Engineer: The target is a ROK family protein from Candidatus Minimicrobia: MIITVDTGGTKTLVASFDEEKNPKHIIKFPTPKNVNQYIQRVADQIHLIANDKPIDAISVALPGVVKDGVAVWCQNFGWNNQPIRELFSEHFPIATNIYRQ

The starting minibinder is: MSEELEKEVEKMRKYFKFFLLQFELVWERGKKKNPDGKKAFAMIEIFNIKNKDFPFSFEVEDGLTYEEARKKLEEKFEEFLEKYKKAQ

Backbone model:
């Protein structure tokens, strides 16, 4: 499945799509203004939507300026130089068993 | 190029089409909020791929039309795919 996260100043929308581009789940919630709360809330909603099914990709739209996965500035949030990509990636590691084999 | 890598690349191209749809929707919202033509949004994509060290992100420069910005996004994605393939 594919997950999209549309981050607005007031509300965040998380949606899932199947391979045929049909929306399956849509969740909307007030955007947390603290970066750690934002990441955790979005990650929690993505995990609920996925329900242990494989996620092929996550696309996150942010209001503001992002360079190399760092939110340099986000409008109305007060974020400065937040490592958004790294923070998201910590919640969605692909565990492989290659080194156990 | 291996058959597995070709399949992984084709999956990323397929998923990128969804991100283009999101890009259009976010662009329309940004234009509505900032009618003076300033764009202040970015996209970060996290692919479920073998090499997690290959991030993809895109930010919209000020003063671009939608067509210019979309063309730059597509070019950045193709650059990403070339780097990814070479690193495998």
């Amino acid at each position: 499945m594919i997950i999209t996260v549309d981050t607005g100043g007031t509300k965040t929308l998380v949606a899932s799509f199947d391979e045929e581009k049909n929306p399956k789940h849509i969740i909307k919630f007030p955007t947390p203004k603290n970066v750690n709360q934002y990441i955790q809330r979005v990650a929690d909603q993505i995990h609920l939507i996925a329900n242990d099914k494989p996620i092929d990709a996550i696309s996150v739209a942010l209001p503001g300026v992002v360079k190399d996965g760092v939110a340099v500035w986000c409008q109305n949030f007060g974020w400065n130089n937040q490592p958004i990509r790294e923070l998201f990636s910590e919640h969605f590691p692909i565990a492989t068993n290659i080194y156990r084999q | 190029m291996s058959e597995e890598l070709e399949k992984e690349v084709e999956k990323m191209r397929k998923y990128f089409k969804f991100f283009l749809l999101q890009f259009e929707l976010v662009w329309e919202r940004g234009k509505k909020k900032n009618p003076d033509g300033k764009k202040a949004f970015a996209m970060i994509e996290i692919f479920n791929i073998k090499n997690k060290d290959f991030p993809f992100s895109f930010e919209v420069e000020d003063g671009l039309t939608y067509e210019e910005a979309r063309k730059k996004l597509e070019e950045k994605f193709e650059e990403f795919l070339e780097k990814y393939k070479k690193a495998q």

Analyst: Every structure and effect on binding here is computed, not measured.

Engineer: What do the binder changes K14P, F18L and K52E do?

Analyst: K14 grazes target E19, F18 rests on target I2, F17 and K21, and K52 meets target I94. Predicted binding is weaker, with no reliable pose. Proline may disrupt the first helix, though its effect isn't isolated.

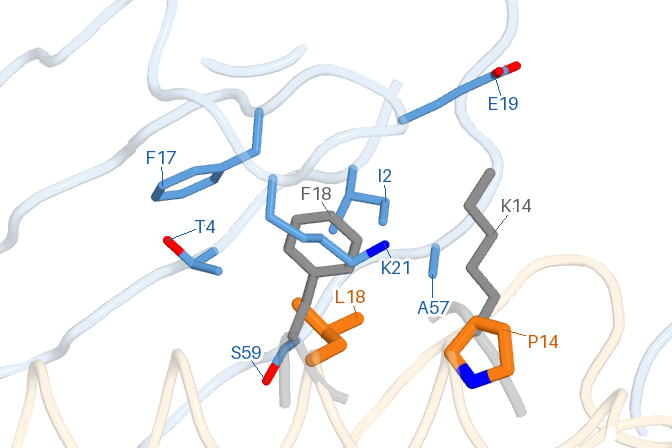
F18L and K14P near target I2, F17 and E19, with old side chains gray, new ones orange and target residues blue. These views use one predicted model apiece and draw its polar contacts as dashes; the text goes by what most predictions agree on, which may be fewer bonds.

Engineer: And E45M, N48H and E59Y?

Analyst: E45 touches target S59, N48 hydrogen-bonds to the target backbone at I55 and D56, and E59 meets target V65. This is a better predicted binder and becomes the template for further changes. M45 keeps its contact, H48 keeps the D56 bond, and Y59 has no steady partner. Shedding two interface charges may help.

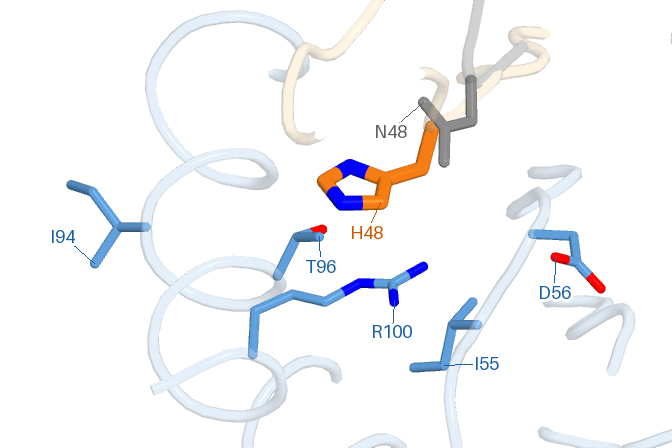
N48H beside target I55 and D56.

Engineer: What about K38S and F41Q?

Analyst: K38 has no consistent contact, and F41 skims target L62, P63 and G64. Predicted binding is far weaker, without a dependable pose. Such light contacts don't explain the drop.

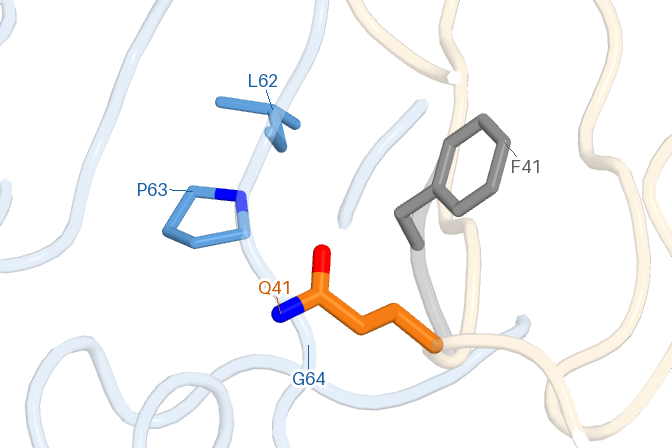
F41Q overlaid near target L62, P63 and G64.

Engineer: How do K14L, Q22L and A42V fare?

Analyst: K14 forms a salt bridge with target E19, Q22 hydrogen-bonds to target V5 and S59, and A42 pairs backbones with target L62. Predicted binding is about the same, so the template stays. L22 spreads over target T4, D6 and S59 through A61, and V42 adds packing, perhaps offsetting the lost salt bridge.

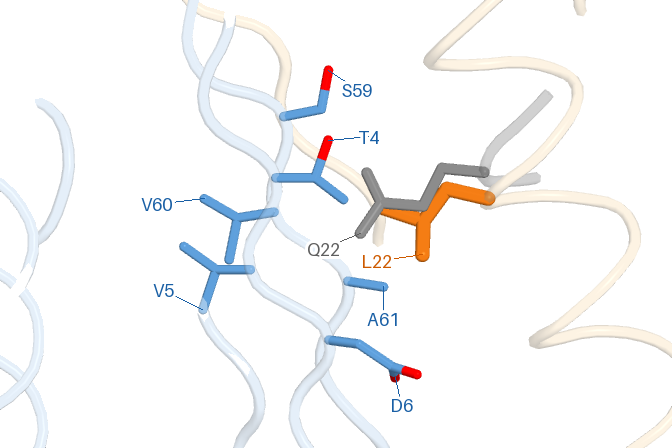
Q22L among target T4, D6, S59 and A61.

Engineer: Suppose we take R29N, I46V and D53Q?

Analyst: R29 makes a salt bridge with target D6, I46 pairs backbones with target I58, and D53 touches target P93. The design is a much poorer predicted binder, its placement uncertain. Losing the charge pair is one plausible cause.

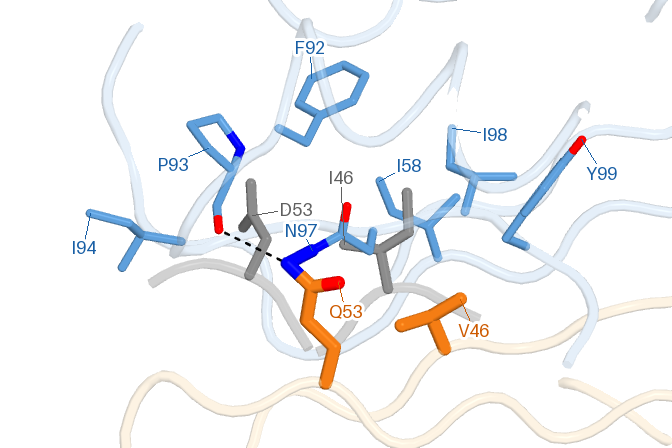
I46V and D53Q near target I58 and P93.

Engineer: And D53Q with F18Y?

Analyst: D53 meets target P93, while F18 lies against target I2, F17 and K21. Predicted binding is weaker. Both replacements keep those partners, and Y18 adds a hydrogen bond to K21's backbone. Packing lost elsewhere, on target helix residues R85, F88 and S89, may outweigh it.

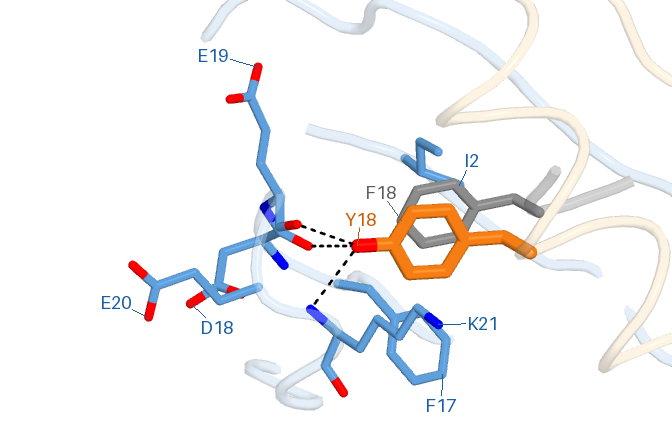
F18Y beside target I2, F17 and K21.

Engineer: What comes of F19T, L21A and K38R?

Analyst: F19 brushes target S59, L21 rests on target K21, and K38 lacks a stable partner. Predicted binding is essentially unchanged. T19 hydrogen-bonds to S59, while A21 and R38 make no lasting contact, suggesting that L21's packing is dispensable.

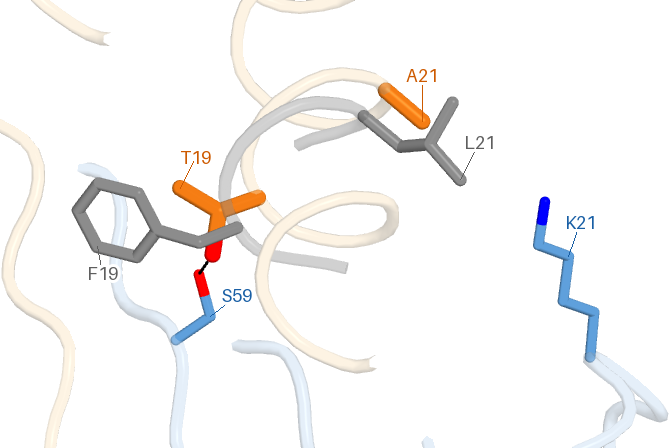
F19T and L21A with target S59 and K21.

Engineer: How about A42Y and M45Q?

Analyst: In the binder's first strand, A42 pairs with target L62 and M45 touches target S59. Predicted binding is far weaker. The binder shifts, both new residues only graze the target, and backbone bonds to target L62 and G64 disappear. Tyrosine may be too bulky for this strand pairing.

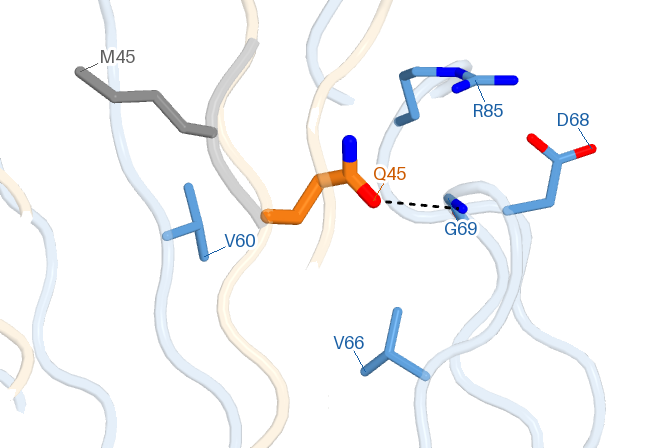
M45Q near target V60 and V66, with the old binder superimposed on the new pose.

Engineer: And A42G, I46V and Y59F?

Analyst: A42 and I46 pair with target L62 and I58, while Y59 has no regular contact. This is a poorer predicted binder. The pairing survives and F59 reaches target V65 and V66, but packing on target R85 and S89 is lost. Glycine's flexibility might loosen the strand.

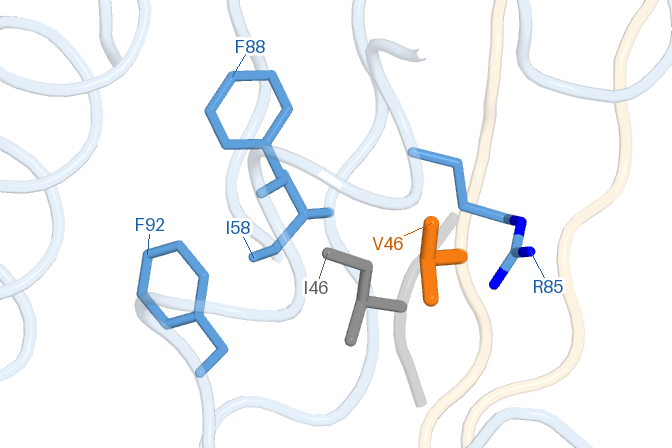
I46V near target I58, F88 and F92.

Engineer: What happens with F41L, M45H and I46Y?

Analyst: F41 skims target L62 through G64, M45 meets target S59, and I46 pairs with target I58. Predicted binding weakens. H45 hydrogen-bonds to S59 and Y46 reaches target R85 and F88, but binder I44 loses F88. The new contacts may come at the expense of existing ones.

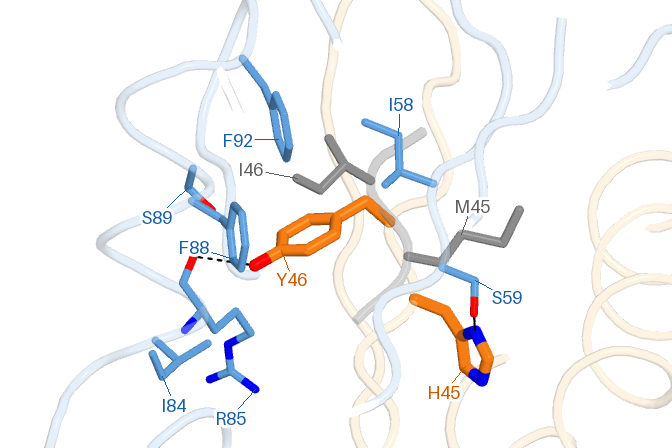
I46Y and M45H with target S59, R85 and F88.

Engineer: Y15G together with I44V?

Analyst: Y15 covers target I2, D56 and A57 and hydrogen-bonds to target E19. I44 pairs with target V60 and presses against target I84 and F88. Binding is predicted to be weaker. The pose moves, G15 hardly reaches I2, and V44 keeps only its backbone pairing. Both smaller residues probably leave hydrophobic surface uncovered.

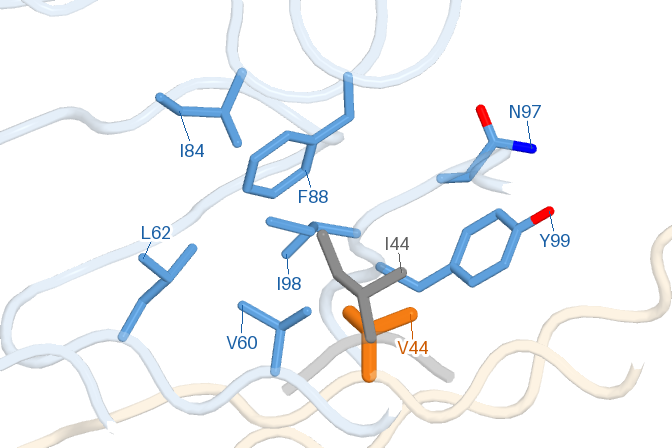
I44V near target V60, I84 and F88.

Engineer: What about Q22L with F47M?

Analyst: Q22 hydrogen-bonds to target V5 and S59, and F47 lightly touches target D56 and A57. Predicted binding is stronger, making this the template. M47 stays peripheral, while L22 lies across target D6, S59, V60 and A61. Nonpolar packing seems to suit this sheet surface, although leucine brings no net gain alongside K14L and A42V.

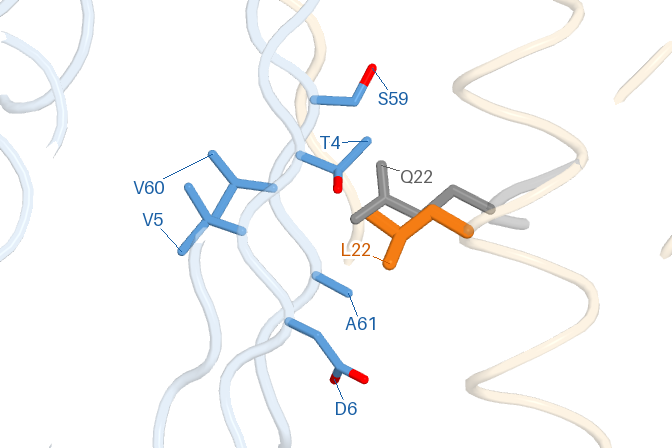
Q22L against target D6, S59, V60 and A61.

Engineer: And F18I, L22V and Y59F?

Analyst: F18 contacts target I2, F17 and K21, L22 covers that sheet patch, and Y59 now meets target V65. The result is a poorer predicted binder. I18 keeps its partners, but V22 reaches only target T4 and F59 just brushes target V66. Valine may be too short for the patch.

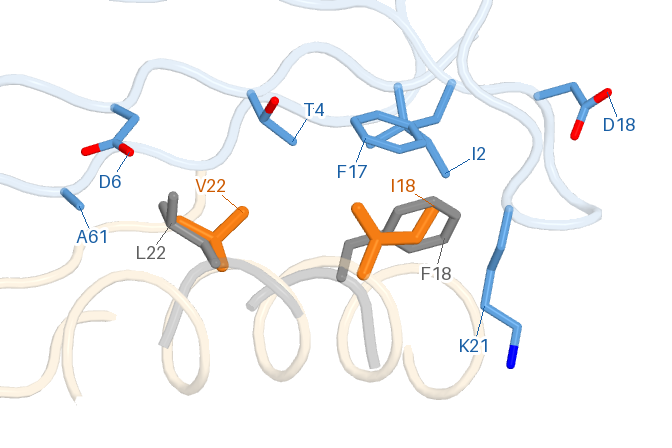
F18I and L22V near target I2, T4 and F17.

Engineer: How do L22Q, K39Y and M43V compare?

Analyst: L22 occupies the same patch, K39 grazes target Q75, and M43 rests on target A61. Predicted binding is much weaker. Q22 regains its bond to target S59, Y39 finds no steady partner, and V43 makes only faint contact. Thinner packing around A61 may contribute.

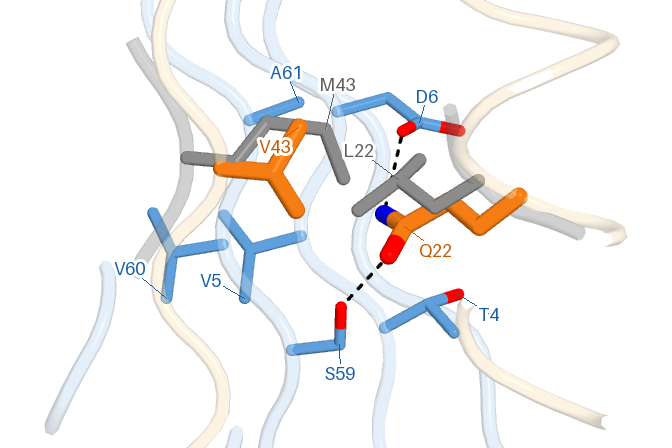
L22Q and M43V beside target S59, V60 and A61.

Engineer: What do K14R, Y15R and F41Y give?

Analyst: K14 forms a salt bridge with target E19, Y15 covers target I2, D56 and A57, and F41 skims target L62 through G64. They give a far poorer predicted binder. Yet R14 keeps the bridge, R15 adds one to D56, and Y41 pairs backbones with G64, so the contacts don't account for it.

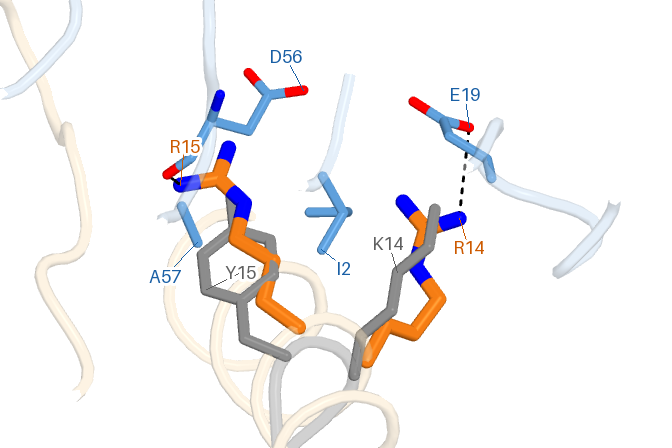
Y15R and K14R with target E19 and D56.

Engineer: And L21A, A42L and D53V?

Analyst: L21 touches target F17, A42 meets target L62 and V66, and D53 hydrogen-bonds to target I94's backbone. Predicted binding stays about level. A21 and V53 largely lose contact, while L42 keeps the backbone pairing and nestles against L62. Position 42 apparently accepts a moderate aliphatic side chain.

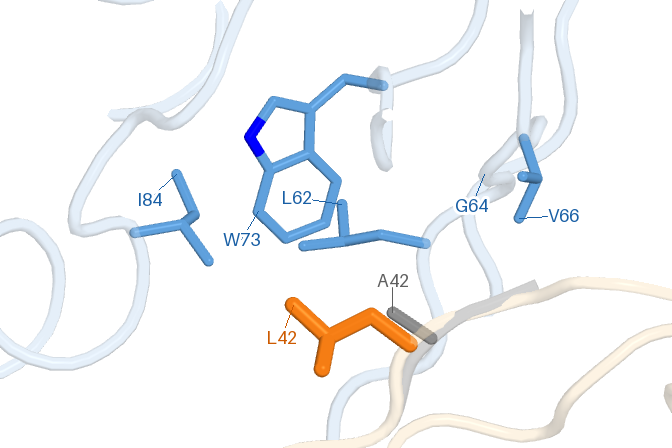
A42L near target L62 and V66.

Engineer: What about F18Y, D53Q and P55I?

Analyst: F18 sits on target I2, F17 and K21, D53 bonds to target I94, and P55 touches target R85. Predicted binding is stronger, and this design becomes the template. Y18 hydrogen-bonds to target E20's backbone, Q53 bonds to target S89 and pairs backbones with target A95, and binder I55 contacts target R85 and I98. Replacing proline may let the second strand engage that loop. F18Y and D53Q weaken predicted binding without P55I, but on an earlier template, so its role isn't isolated.

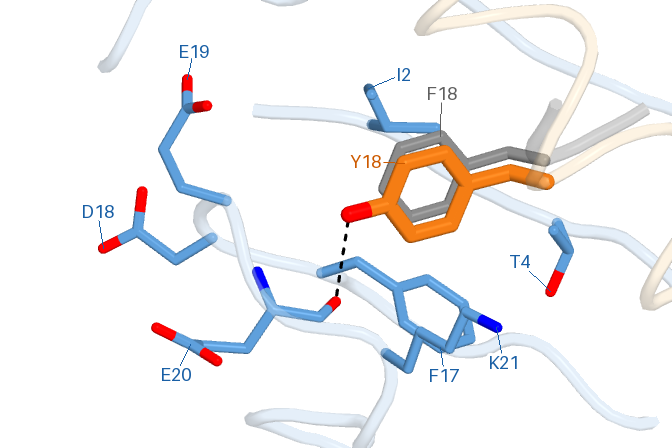
F18Y beside target I2, F17 and E20.

Engineer: How do Y15G, S57G and F80H fare?

Analyst: Y15 covers target I2, D56 and A57, S57 grazes target G69 and Q101, and F80, in the second helix, meets target Y99 and Q101. This is a poorer predicted binder. The glycines scarcely touch the target, H80 bonds to Y99's backbone, and binder H48 loses its hydrogen bonds. Lost aromatic packing is a likely contributor.

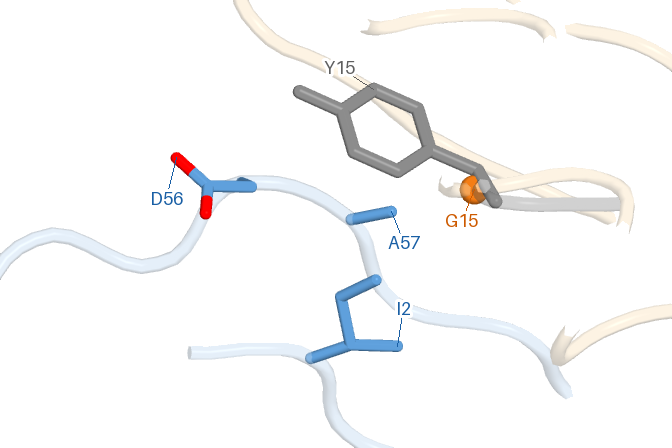
Y15G near target I2, D56 and A57.

Engineer: And L22R with A40S?

Analyst: L22 spans target V5, D6 and S59 through A61, while A40 brushes target G64. Predicted binding is far weaker, and no trustworthy pose emerges. Burying a long, charged arginine on that patch is probably costly.

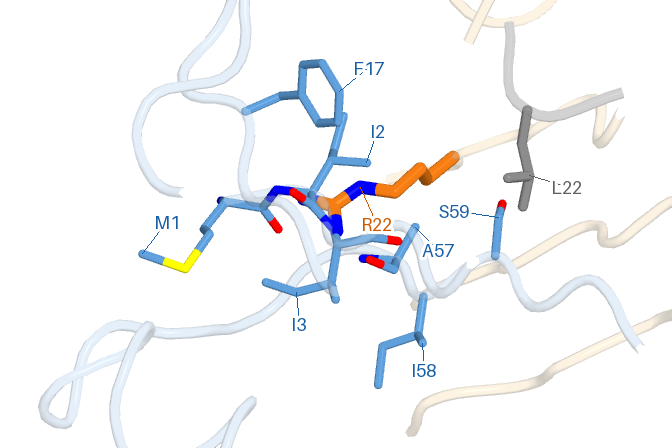
L22R overlaid near target I2, A57 and S59.

Engineer: Which design is best overall?

Analyst: The one carrying F18Y, Q22L, E45M, F47M, N48H, D53Q, P55I and E59Y, a far better predicted binder than the start, with a confidently modelled interface: MSEELEKEVEKMRKYFKYFLLLFELVWERGKKKNPDGKKAFAMIMIMHIKNKQFIFSFYVEDGLTYEEARKKLEEKFEEFLEKYKKAQ

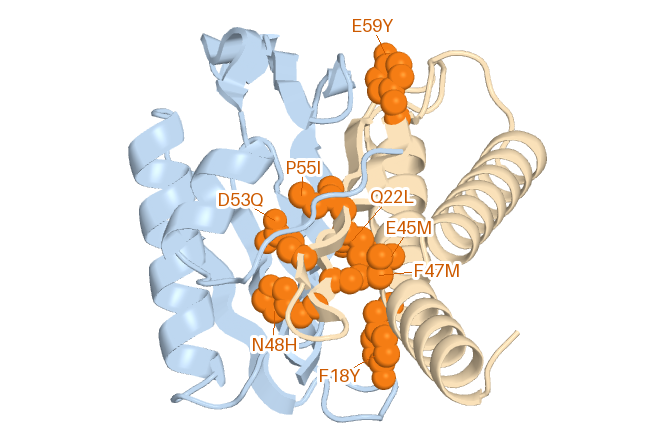
The whole complex, with the target pale blue, the binder pale orange and changed side chains as orange spheres.

Engineer: So what does this target want from a binder?

Analyst: The predictions favor a strand whose positions 42, 44, 46 and 48 pair backbones with target L62, V60, I58 and D56, with isoleucine at 44 and 46 and alanine or a moderate aliphatic residue at 42. On the binder's first helix, they favor aromatics at 15 and 18 over target I2, leucine at 22 against the sheet, and positive residues at 14 and 29 facing target E19 and D6. Binder Q53, I55 and F80 extend the interface along the target's C-terminal loop.

They disfavor designs with proline at 14, glycine or arginine at 15, valine or arginine at 22, glycine or tyrosine at 42, or a replacement for F41. Since these changes all come in combinations, each preference is an inference, and extra hydrogen bonds alone don't ensure stronger predicted binding.